# Fitting an antibody to a bacterial ABM domain

The target is a bacterial ABM domain-containing protein, possibly a single domain of a longer chain. Its site runs along a helical surface rich in charged residues and onto a neighbouring strand and loops.

Target sequence: MAYTYVWEYLVAPDKVGLFQRGYGPSGEWAELFRRAPGYLRTELHRDLSNPLRFLTVDYWQSRGDWEAFRARFSSEFEELDARGEKLTTRETEIGRFELAE

Starting antibody Fv: VH: DVQLQESGPSLVKPSQTLSLTCSVTGDKIRWGGWSWIRKFPGNRLEYMGYVSSNGSTYYNPSLKSRISITRDTSKNQYYLDLNSVTTEDTATYYCANRRLRYWGQGTLVTVSA VL: DIVLTQSPATLSVTPGNSVSLSCRASQSVDFFLHWYQQKSHESPRLLIKAVSSLMSGIPSRFSGSGSGTDFTLSINSVETEDFGMYFCQQSEDDPRTFGGGTKLEIK

Computed backbone of the complex, before any changes:
């Protein structure tokens, strides 16, 4: 069952460029995810009304694949998460989704 | 909805080990980092340390080698052990996630002969 | 350790009046300064993250400002439910540290 999760970020004003480079589909996060079986893609969306507000959407073939990624790459995940925390003023998980059919 | 709940003894004798459990629901502890914080009489808060998603730990130097934070991902619980307690360790103990957004209710532990 | 100094230690206010609470850091914490409320017999509640980002469900009468070493929590038109302890907390450096708190009490 396809697995998707969505995060909201408020980004520090002077960090928008760094955030977009790191969190976009060609950034450090996507590069890490691509090392794991079942990763599909990352989308980065900017709020049209608030240029400091972003959503990320990450796609996986299954929740199991995502869980295997998190188990195998937990140190790398934490390192990127800690660095990303320095770019944002707020991080909120919007939700976790499976493909509805 | 992440929820945390502390459990353990409310009274510990000096020189013994204070041992607390935090039970987490609404998320799996293997995917996050988890902290312990305490509040002394007089409203002083102290960050004690955390265990990360890869099992590594950080401990506040003020606790030196007296503190241990461990976890059991199969039970979705993590633990505080504080060795060689004194009356100065009397406090309300809180578990919380790494970013200190979600907190347990707190449990008062009194260290007294 | 980064020391956070909160002032005043106690602030007495009549409901309906506005107040400001101060937090000063011993060294820059950039924007990694957060505000918590704690009422009697409750756990700390995160009000404001990263200086000024109001958490969901927190009334808009709360606001935060400042940068570097000097930070302010403001409460416009204090309500009776706002009385309790307020703590600042920094996450720029480990160990994370808290201020000594400001007690907001009815005048």
């Amino acid at each position: 069952m396809a697995y998707t999760y969505v995060w909201e970020y408020l980004v520090a004003p002077d960090k928008v460029g760094l955030f977009q480079r790191g969190y976009g589909p060609s950034g450090e996060w996507a590069e890490l995810f691509r090392r794991a079986p079942g990763y599909l893609r990352t989308e980065l969306h900017r709020d049209l009304s608030n240029p400091l507000r972003f959503l990320t959407v990450d796609y996986w073939q299954s929740r199991g694949d995502w869980e295997a990624f998190r188990a195998r790459f937990s140190s790398e995940f934490e390192e990127l998460d800690a660095r990303g925390e320095k770019l944002t003023t707020r991080e909120t998980e919007i939700g976790r989704f499976e493909l509805a059919e | 909805d992440v929820q945390l709940q502390e459990s353990g003894p409310s009274l510990v004798k000096p020189s013994q080990t204070l041992s607390l459990t935090c039970s987490v629901t609404g998320d799996k502890i293997r995917w996050g980092g988890w902290s312990w914080i305490r509040k002394f009489p007089g409203n002083r808060l102290e960050y004690m340390g955390y265990v990360s998603s890869n099992g590594s730990t950080y401990y506040n130097p003020s606790l030196k080698s007296r503190i241990s934070i461990t976890r059991d991902t199969s039970k979705n619980q993590y633990y505080l052990d504080l060795n060689s307690v004194t009356t100065e360790d009397t406090a309300t103990y809180y578990c919380a996630n790494r970013r200190l957004r979600y907190w347990g209710q707190g449990t008062l532990v009194t260290v007294s002969a | 350790d980064i020391v956070l100094t909160q002032s005043p230690a106690t602030l007495s206010v009549t409901p309906g009046n506005s107040v400001s609470l101060s937090c000063r850091a011993s060294q820059s914490v950039d924007f990694f300064l957060h505000w918590y409320q704690q009422k009697s017999h409750e756990s700390p509640r995160l009000l404001i993250k990263a200086v000024s980002s109001l958490m969901s469900g927190i009334p808009s009468r709360f606001s935060g400002s400042g940068s570097g070493t000097d930070f302010t929590l403001s409460i416009n038109s204090v309500e009776t439910e706002d009385f309790g302890m307020y703590f600042c907390q920094q996450s720029e450096d480990d160990p994370r540290t808290f201020g000594g708190g400001t007690k907001l009490e009815i005048k």

Structures and binding effects alike come from a prediction model, so they are plausible guesses rather than measurements. Numbering runs sequentially along each chain, not by an antibody scheme. Antibody residues are marked heavy or light, and all others belong to the target. Each variant is built on and compared with the current lead, initially the starting design.

## The heavy loops and the acidic helical face

Q: What do heavy K28S in CDR-H1 and heavy N54T in CDR-H2 do?

A: The variant scores about level with the start, which remains the lead. Heavy K28's salt bridge to target E67 disappears, and the threonine rests against S74 and E78 without the asparagine's hydrogen bonds. These polar contacts seem dispensable here.

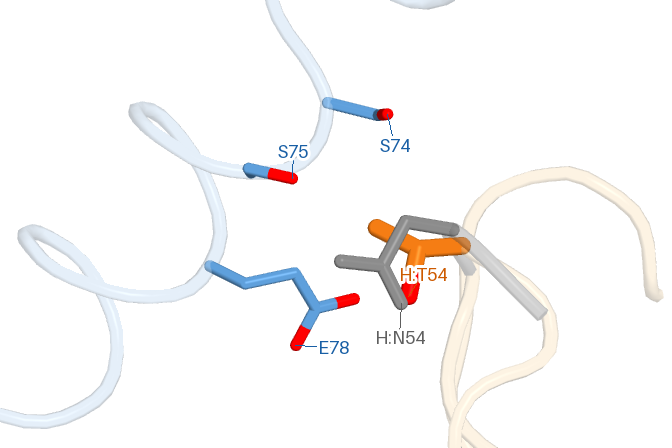
Heavy N54T beside target S74, S75 and E78, with the old side chain gray, the new one orange and target residues blue. These views use one predicted model apiece and draw its polar contacts as dashes; the text goes by what most predictions agree on, which may be fewer bonds.

Q: How about heavy S52T with heavy R99L in CDR-H3?

A: This pair scores far below the lead and yields no reliable pose. Heavy S52 only grazes E78, whereas heavy R99 forms salt bridges with D81, E85 and E91. Putting hydrophobic leucine among those acids is the likelier problem.

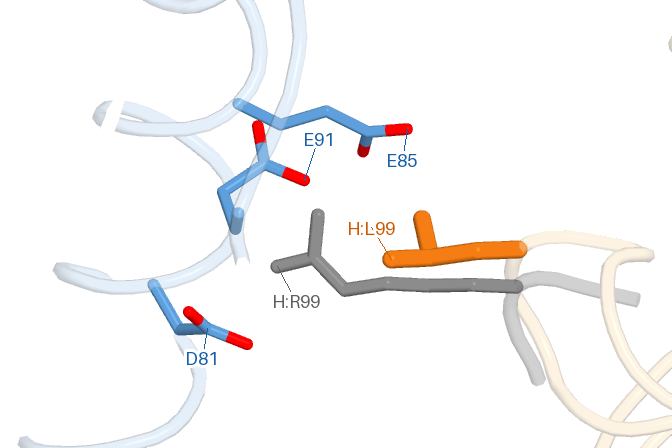
Heavy R99L with target D81, E85 and E91.

Q: What follows from heavy S52A and, in CDR-L1, light V29I?

A: They are predicted to improve binding, and the variant becomes the current lead. The alanine grazes E78 as serine does, and neither residue at light 29 holds a steady target contact. Elsewhere, heavy N54 gains packing against E78 and light K49 against T89, suggesting an indirect effect on how the loops sit.

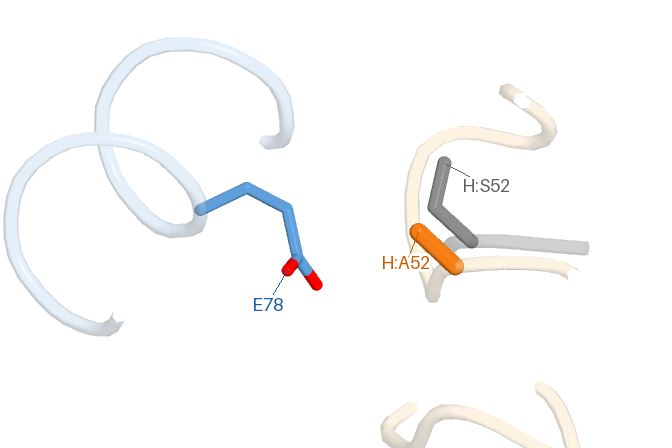
Heavy S52A next to target E78.

Q: What happens with light D30E and light F32L in CDR-L1, plus light E92D in CDR-L3?

A: Predicted binding is essentially unchanged, so the lead stays. Light 32 still lies against K86, and light 92 keeps its backbone hydrogen bond there. Light E30 gains a salt bridge to K15, perhaps offset by lost contacts from heavy K28 to E67 and light K49 to R90.

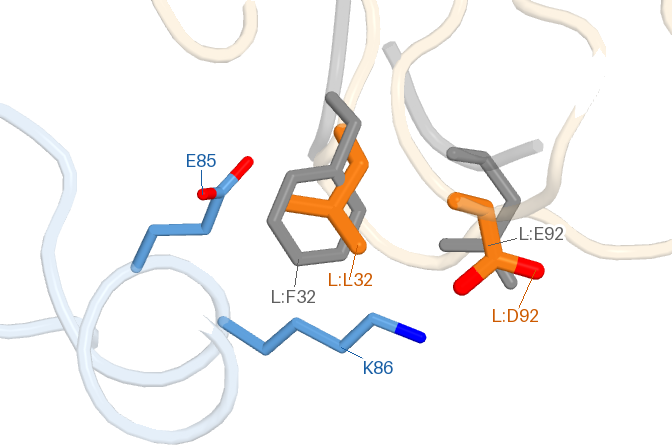
Light F32L and light E92D near target E85 and K86.

Q: How do heavy S53A, heavy R99K and light E92D fare together?

A: They score far below the current lead. The alanine gives up serine's hydrogen bonds to E78, the lysine reaches D81 and E85 but not E91, and light D92 loses the backbone bond to K86. CDR-H1 contacts with R96, E67 and W66 also vanish. With losses this widespread, no single substitution can be blamed.

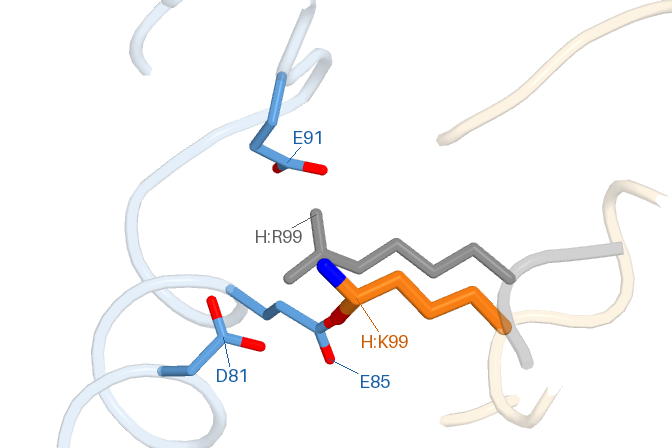
Heavy R99K facing target D81, E85 and E91.

Q: And if heavy R99K comes with heavy R30S and heavy G32N in CDR-H1?

A: This set is predicted to impair binding. Lysine again misses E91, while the new CDR-H1 residues, replacing ones with little or no contact, only brush S74 and R70. Heavy R98 gains a salt bridge to E78, but heavy D27 loses R96 and heavy N54 loses packing. Replacing a flexible glycine may also strain the loop.

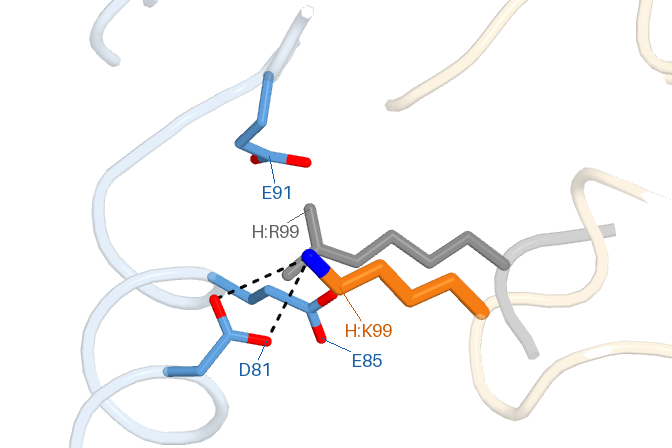
Heavy R99K alongside target D81, E85 and E91.

Q: What comes of pairing heavy N54S with light F32L?

A: The variant scores above the current lead and replaces it. Serine keeps the asparagine's packing against S74 and S75 and adds hydrogen bonds to E78, whose carboxylate suits a small hydroxyl donor. Leucine takes over phenylalanine's contact with K86, while light F31 gains packing against K15 and K86, and light D30 pairs with K15. Light K49 loses its packing on the strand. Either substitution could supply the benefit.

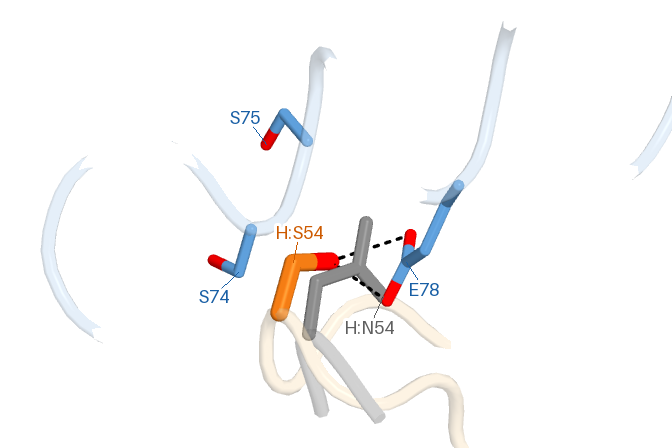
Heavy N54S with target S74, S75 and E78.

## The helices and the adjoining strand

Q: What is the effect of heavy R98D in CDR-H3 with light L54I in CDR-L2?

A: The pair scores below the lead. Heavy R98's salt bridges to D81 and E85 disappear, and aspartate finds no steady partner, as expected for an acid facing acids. Hydrogen bonds from light 53 and light 54 to R90 also go, so both chains may contribute.

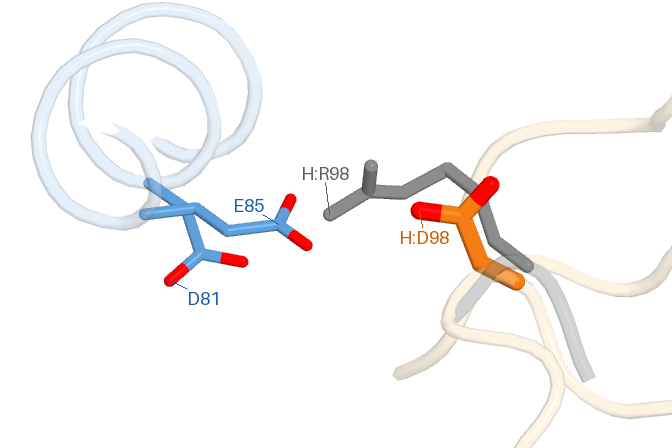
Heavy R98D opposite target D81 and E85.

Q: Where do heavy W31I in CDR-H1 and light D30Y leave the design?

A: It scores far below the lead, with no dependable pose. In the lead, heavy W31 spreads over E67, R70 and A71, and light D30 pairs with K15. Isoleucine lacks the broad ring and tyrosine lacks the charge, so both ends of the interface may loosen.

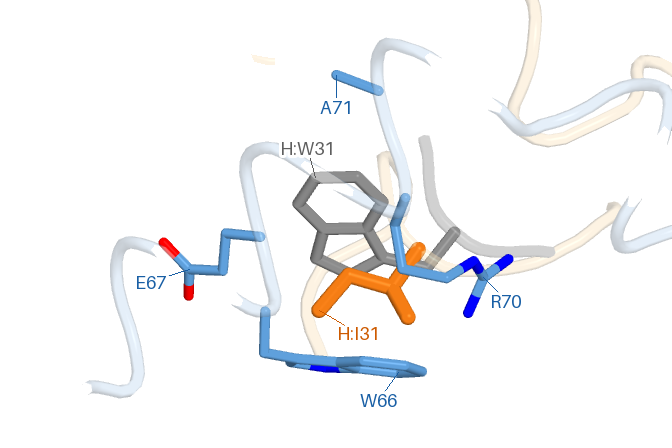
Heavy W31I by target W66, E67, R70 and A71.

Q: What about heavy S53R with light A50M in CDR-L2?

A: They are predicted to impair binding greatly, and the antibody cannot be placed with confidence. In the lead, heavy S53 hydrogen-bonds to E78 and light A50 sits against T89. Both small residues lie close to the target, where long replacements may not fit.

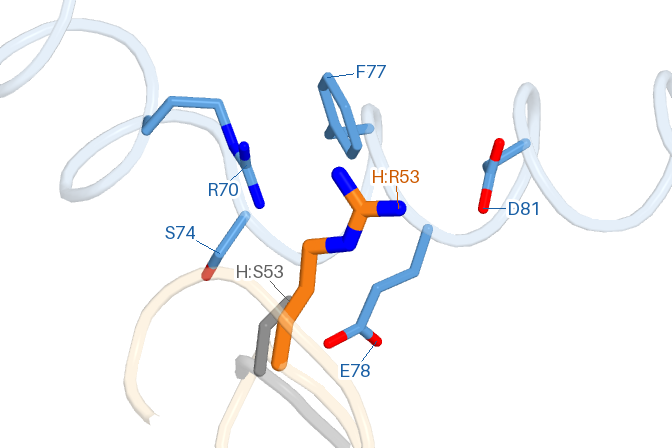
Heavy S53R, overlaid on the earlier design's pose, with target R70, S74, F77, E78 and D81.

Q: How does CDR-H2 respond to heavy S53L and heavy S54H?

A: The variant scores far below the lead, and its pose is uncertain. Both original serines hydrogen-bond to E78. Leucine and histidine remove those hydroxyls and probably crowd the helix.

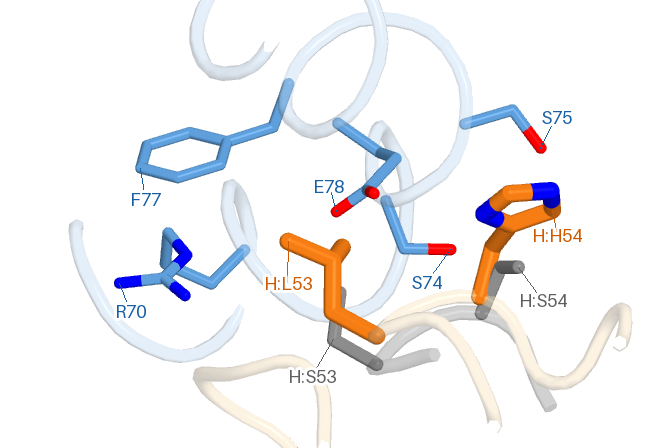
Heavy S53L and heavy S54H near target R70, S74, S75, F77 and E78.

Q: What if serine and arginine trade places, through heavy S54R and heavy R99S?

A: The exchange is predicted to impair binding. Heavy R54 still lies against S74 and S75 but lacks serine's bonds to E78. Heavy S99 merely brushes E85, giving up the salt bridges to D81, E85 and E91. Positive charge in CDR-H2 apparently cannot stand in for charge in CDR-H3.

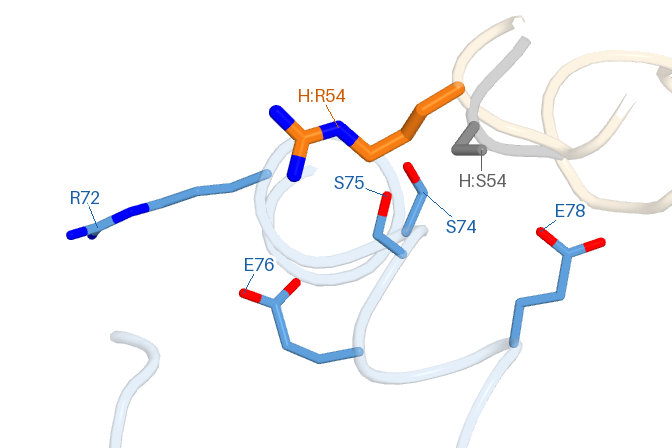
Heavy S54R among target R72, S74, S75, E76 and E78.

Q: What results from combining heavy R30S, heavy S53A and heavy R99K?

A: This variant scores above the lead and is carried forward. Heavy A53 loses the hydroxyl but keeps a backbone bond to E78 and nestles against S74 and E78. Heavy K99 holds D81 and E85 without E91, and heavy 30, previously out of contact, grazes S74. Target E78 gains a backbone bond from heavy G33 and a salt bridge from heavy R98, although heavy W31 loses some contact.

Each substitution appears earlier in a variant that scores below its lead. The difference may lie in the background, now carrying heavy S54 and light L32, or in the absence of light E92D and heavy G32N.

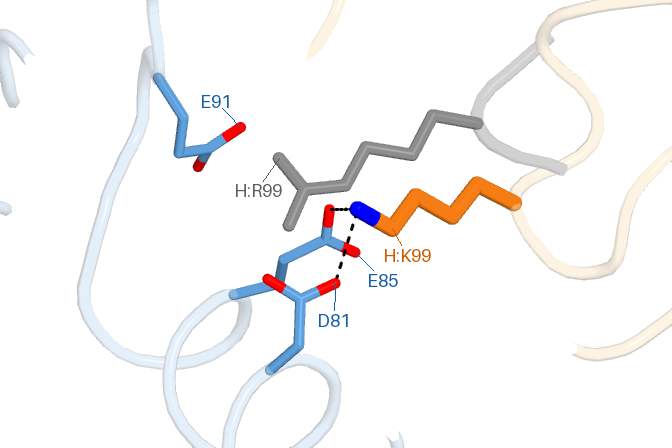
Heavy R99K near target D81, E85 and E91.

Q: What do two glycines, heavy R98G and light S53G in CDR-L2, bring?

A: They are predicted to impair binding severely. Heavy 98 loses its salt bridge to E78 and its packing against A82, and light 53 loses its hydrogen bond to the T89 backbone. Light K49 gains a bridge to E85, evidently too little to compensate. Glycine may also make both loops floppier.

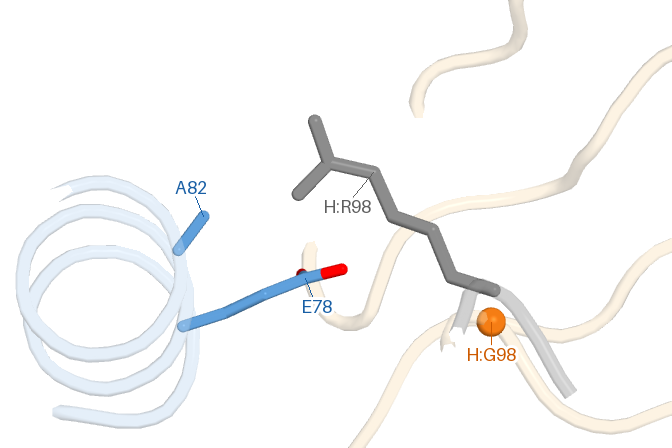
Heavy R98G with target E78 and A82.

## The aromatic contacts and the acidic patch between them

Q: How do heavy W31Y and, in CDR-L1, light F31Y compare with the existing rings?

A: Together they score far below the current lead. Heavy Y31 preserves packing against R70 and A71 and adds a backbone bond. Light F31 touches A12, K15 and the stretch from K86 to T89, but tyrosine packs only against A12 and T89 while hydrogen-bonding to the K86 backbone. Its hydroxyl may displace the ring, though the heavy substitution could also matter.

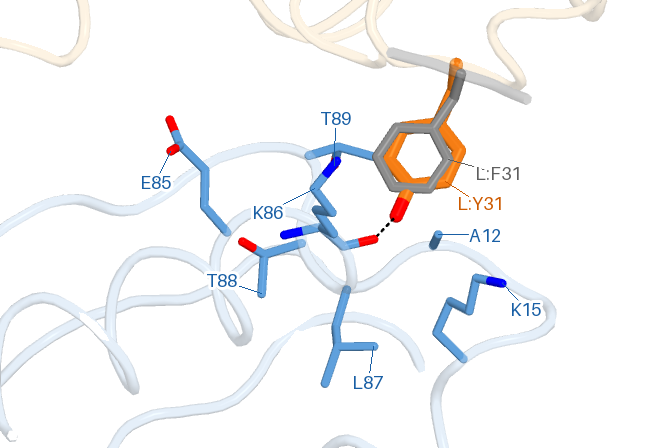
Light F31Y beside target A12, K15 and E85 through T89.

Q: What happens with heavy A52S, heavy S54T and heavy K99R?

A: The combination is predicted to impair binding greatly. Arginine regains E91, and heavy 52 still only grazes E78. Threonine trades serine's backbone bond to S75 for packing, while E78 loses its bond to heavy G33 and its packing with heavy A53. The fit around E78 may count for more than an extra salt bridge.

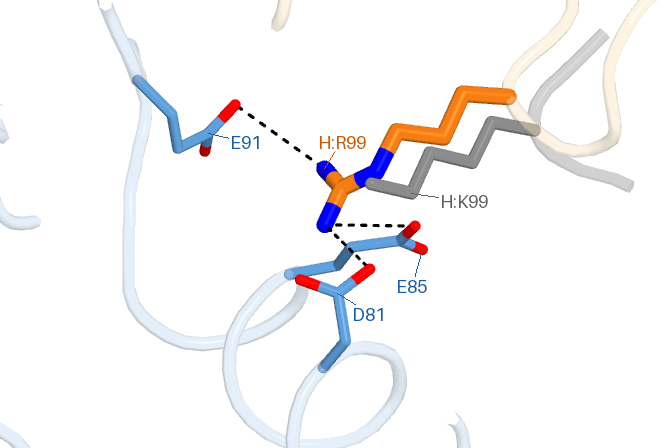
Heavy K99R with target D81, E85 and E91.

Q: How do light F31R, light L54P and light E92V, one in each light CDR, turn out?

A: They score far below the lead. Proline and valine retain the backbone bonds to R90 and K86, respectively, but arginine only skims A12 and T89 in place of phenylalanine's broad packing. Loss of that ring is the most visible explanation, though it is not tested alone.

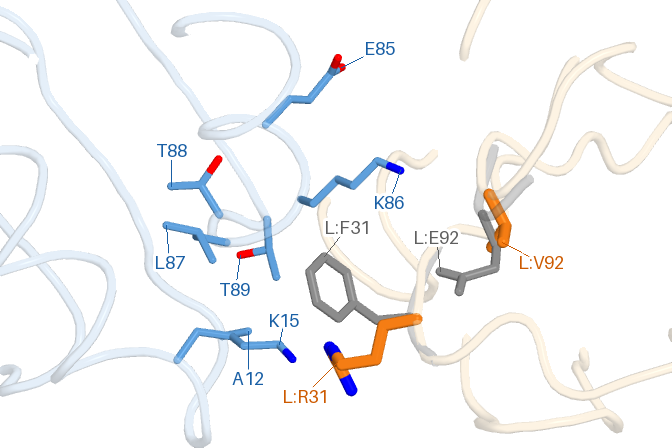
Light F31R and light E92V near target A12, K15 and E85 through T89.

Q: What about light F31S with light S91E in CDR-L3?

A: This pair also scores far below the lead, without a trustworthy pose. Serine is probably too small to fill the phenylalanine's place. Light S91 only brushes K86, and a glutamate there might crowd the interface or repel nearby E85.

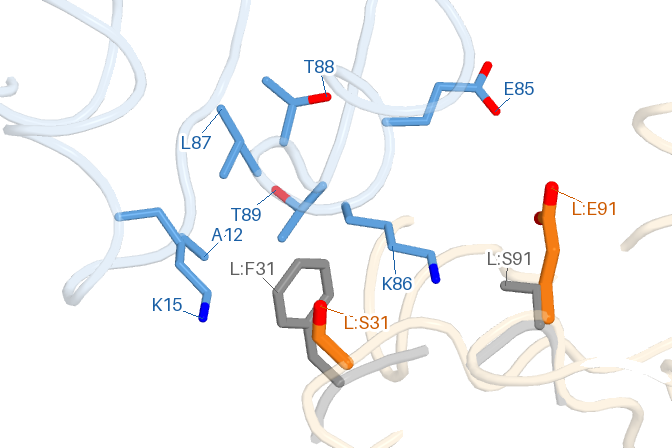
Light F31S and light S91E, overlaid on the earlier design's pose, with target A12, K15 and E85 through T89.

## The whole interface

The best design carries heavy R30S, S52A, S53A, N54S and R99K, with light V29I and F32L. It scores far above the start, and its interface is predicted with confidence.

Its sequence: VH: DVQLQESGPSLVKPSQTLSLTCSVTGDKISWGGWSWIRKFPGNRLEYMGYVAASGSTYYNPSLKSRISITRDTSKNQYYLDLNSVTTEDTATYYCANRKLRYWGQGTLVTVSA VL: DIVLTQSPATLSVTPGNSVSLSCRASQSIDFLLHWYQQKSHESPRLLIKAVSSLMSGIPSRFSGSGSGTDFTLSINSVETEDFGMYFCQQSEDDPRTFGGGTKLEIK

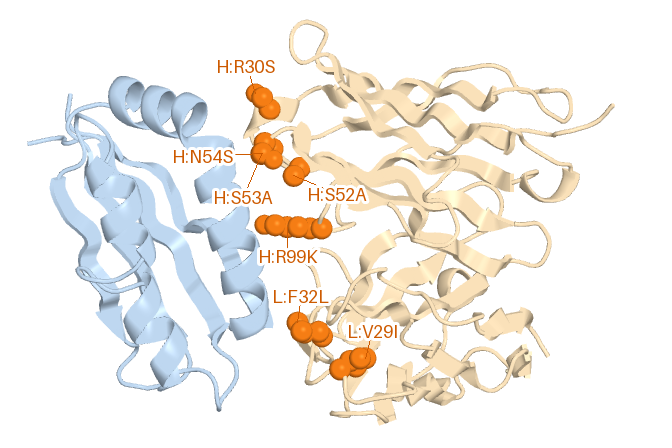
The final complex, with the target pale blue, the binder pale orange and side chains that differ from the start as orange spheres.

Because every variant combines substitutions, preferences at single positions remain inferences. The predictions favor positive charge in CDR-H3, with heavy R98 facing target E78 and heavy 99 facing D81 and E85. Lysine or arginine can serve at heavy 99, depending on its surroundings. Near S74, S75 and E78, they favor a compact CDR-H2 of heavy A52, A53 and S54, which appears to let the backbone approach and form hydrogen bonds.

On the flanks, they favor tryptophan at heavy 31 over R70 and A71, and phenylalanine at light 31 between the A12 loop and K86 through T89. Acidic light D30 complements K15, light L32 rests against K86, and small light A50 and S53 meet T89. Light 54 and light 92 contribute through their backbones.

The predictions argue against neutral or acidic replacements for the basic CDR-H3 residues, bulky side chains at heavy 53 and 54, and exchanging either flanking ring, even for tyrosine, at least in the combinations tried.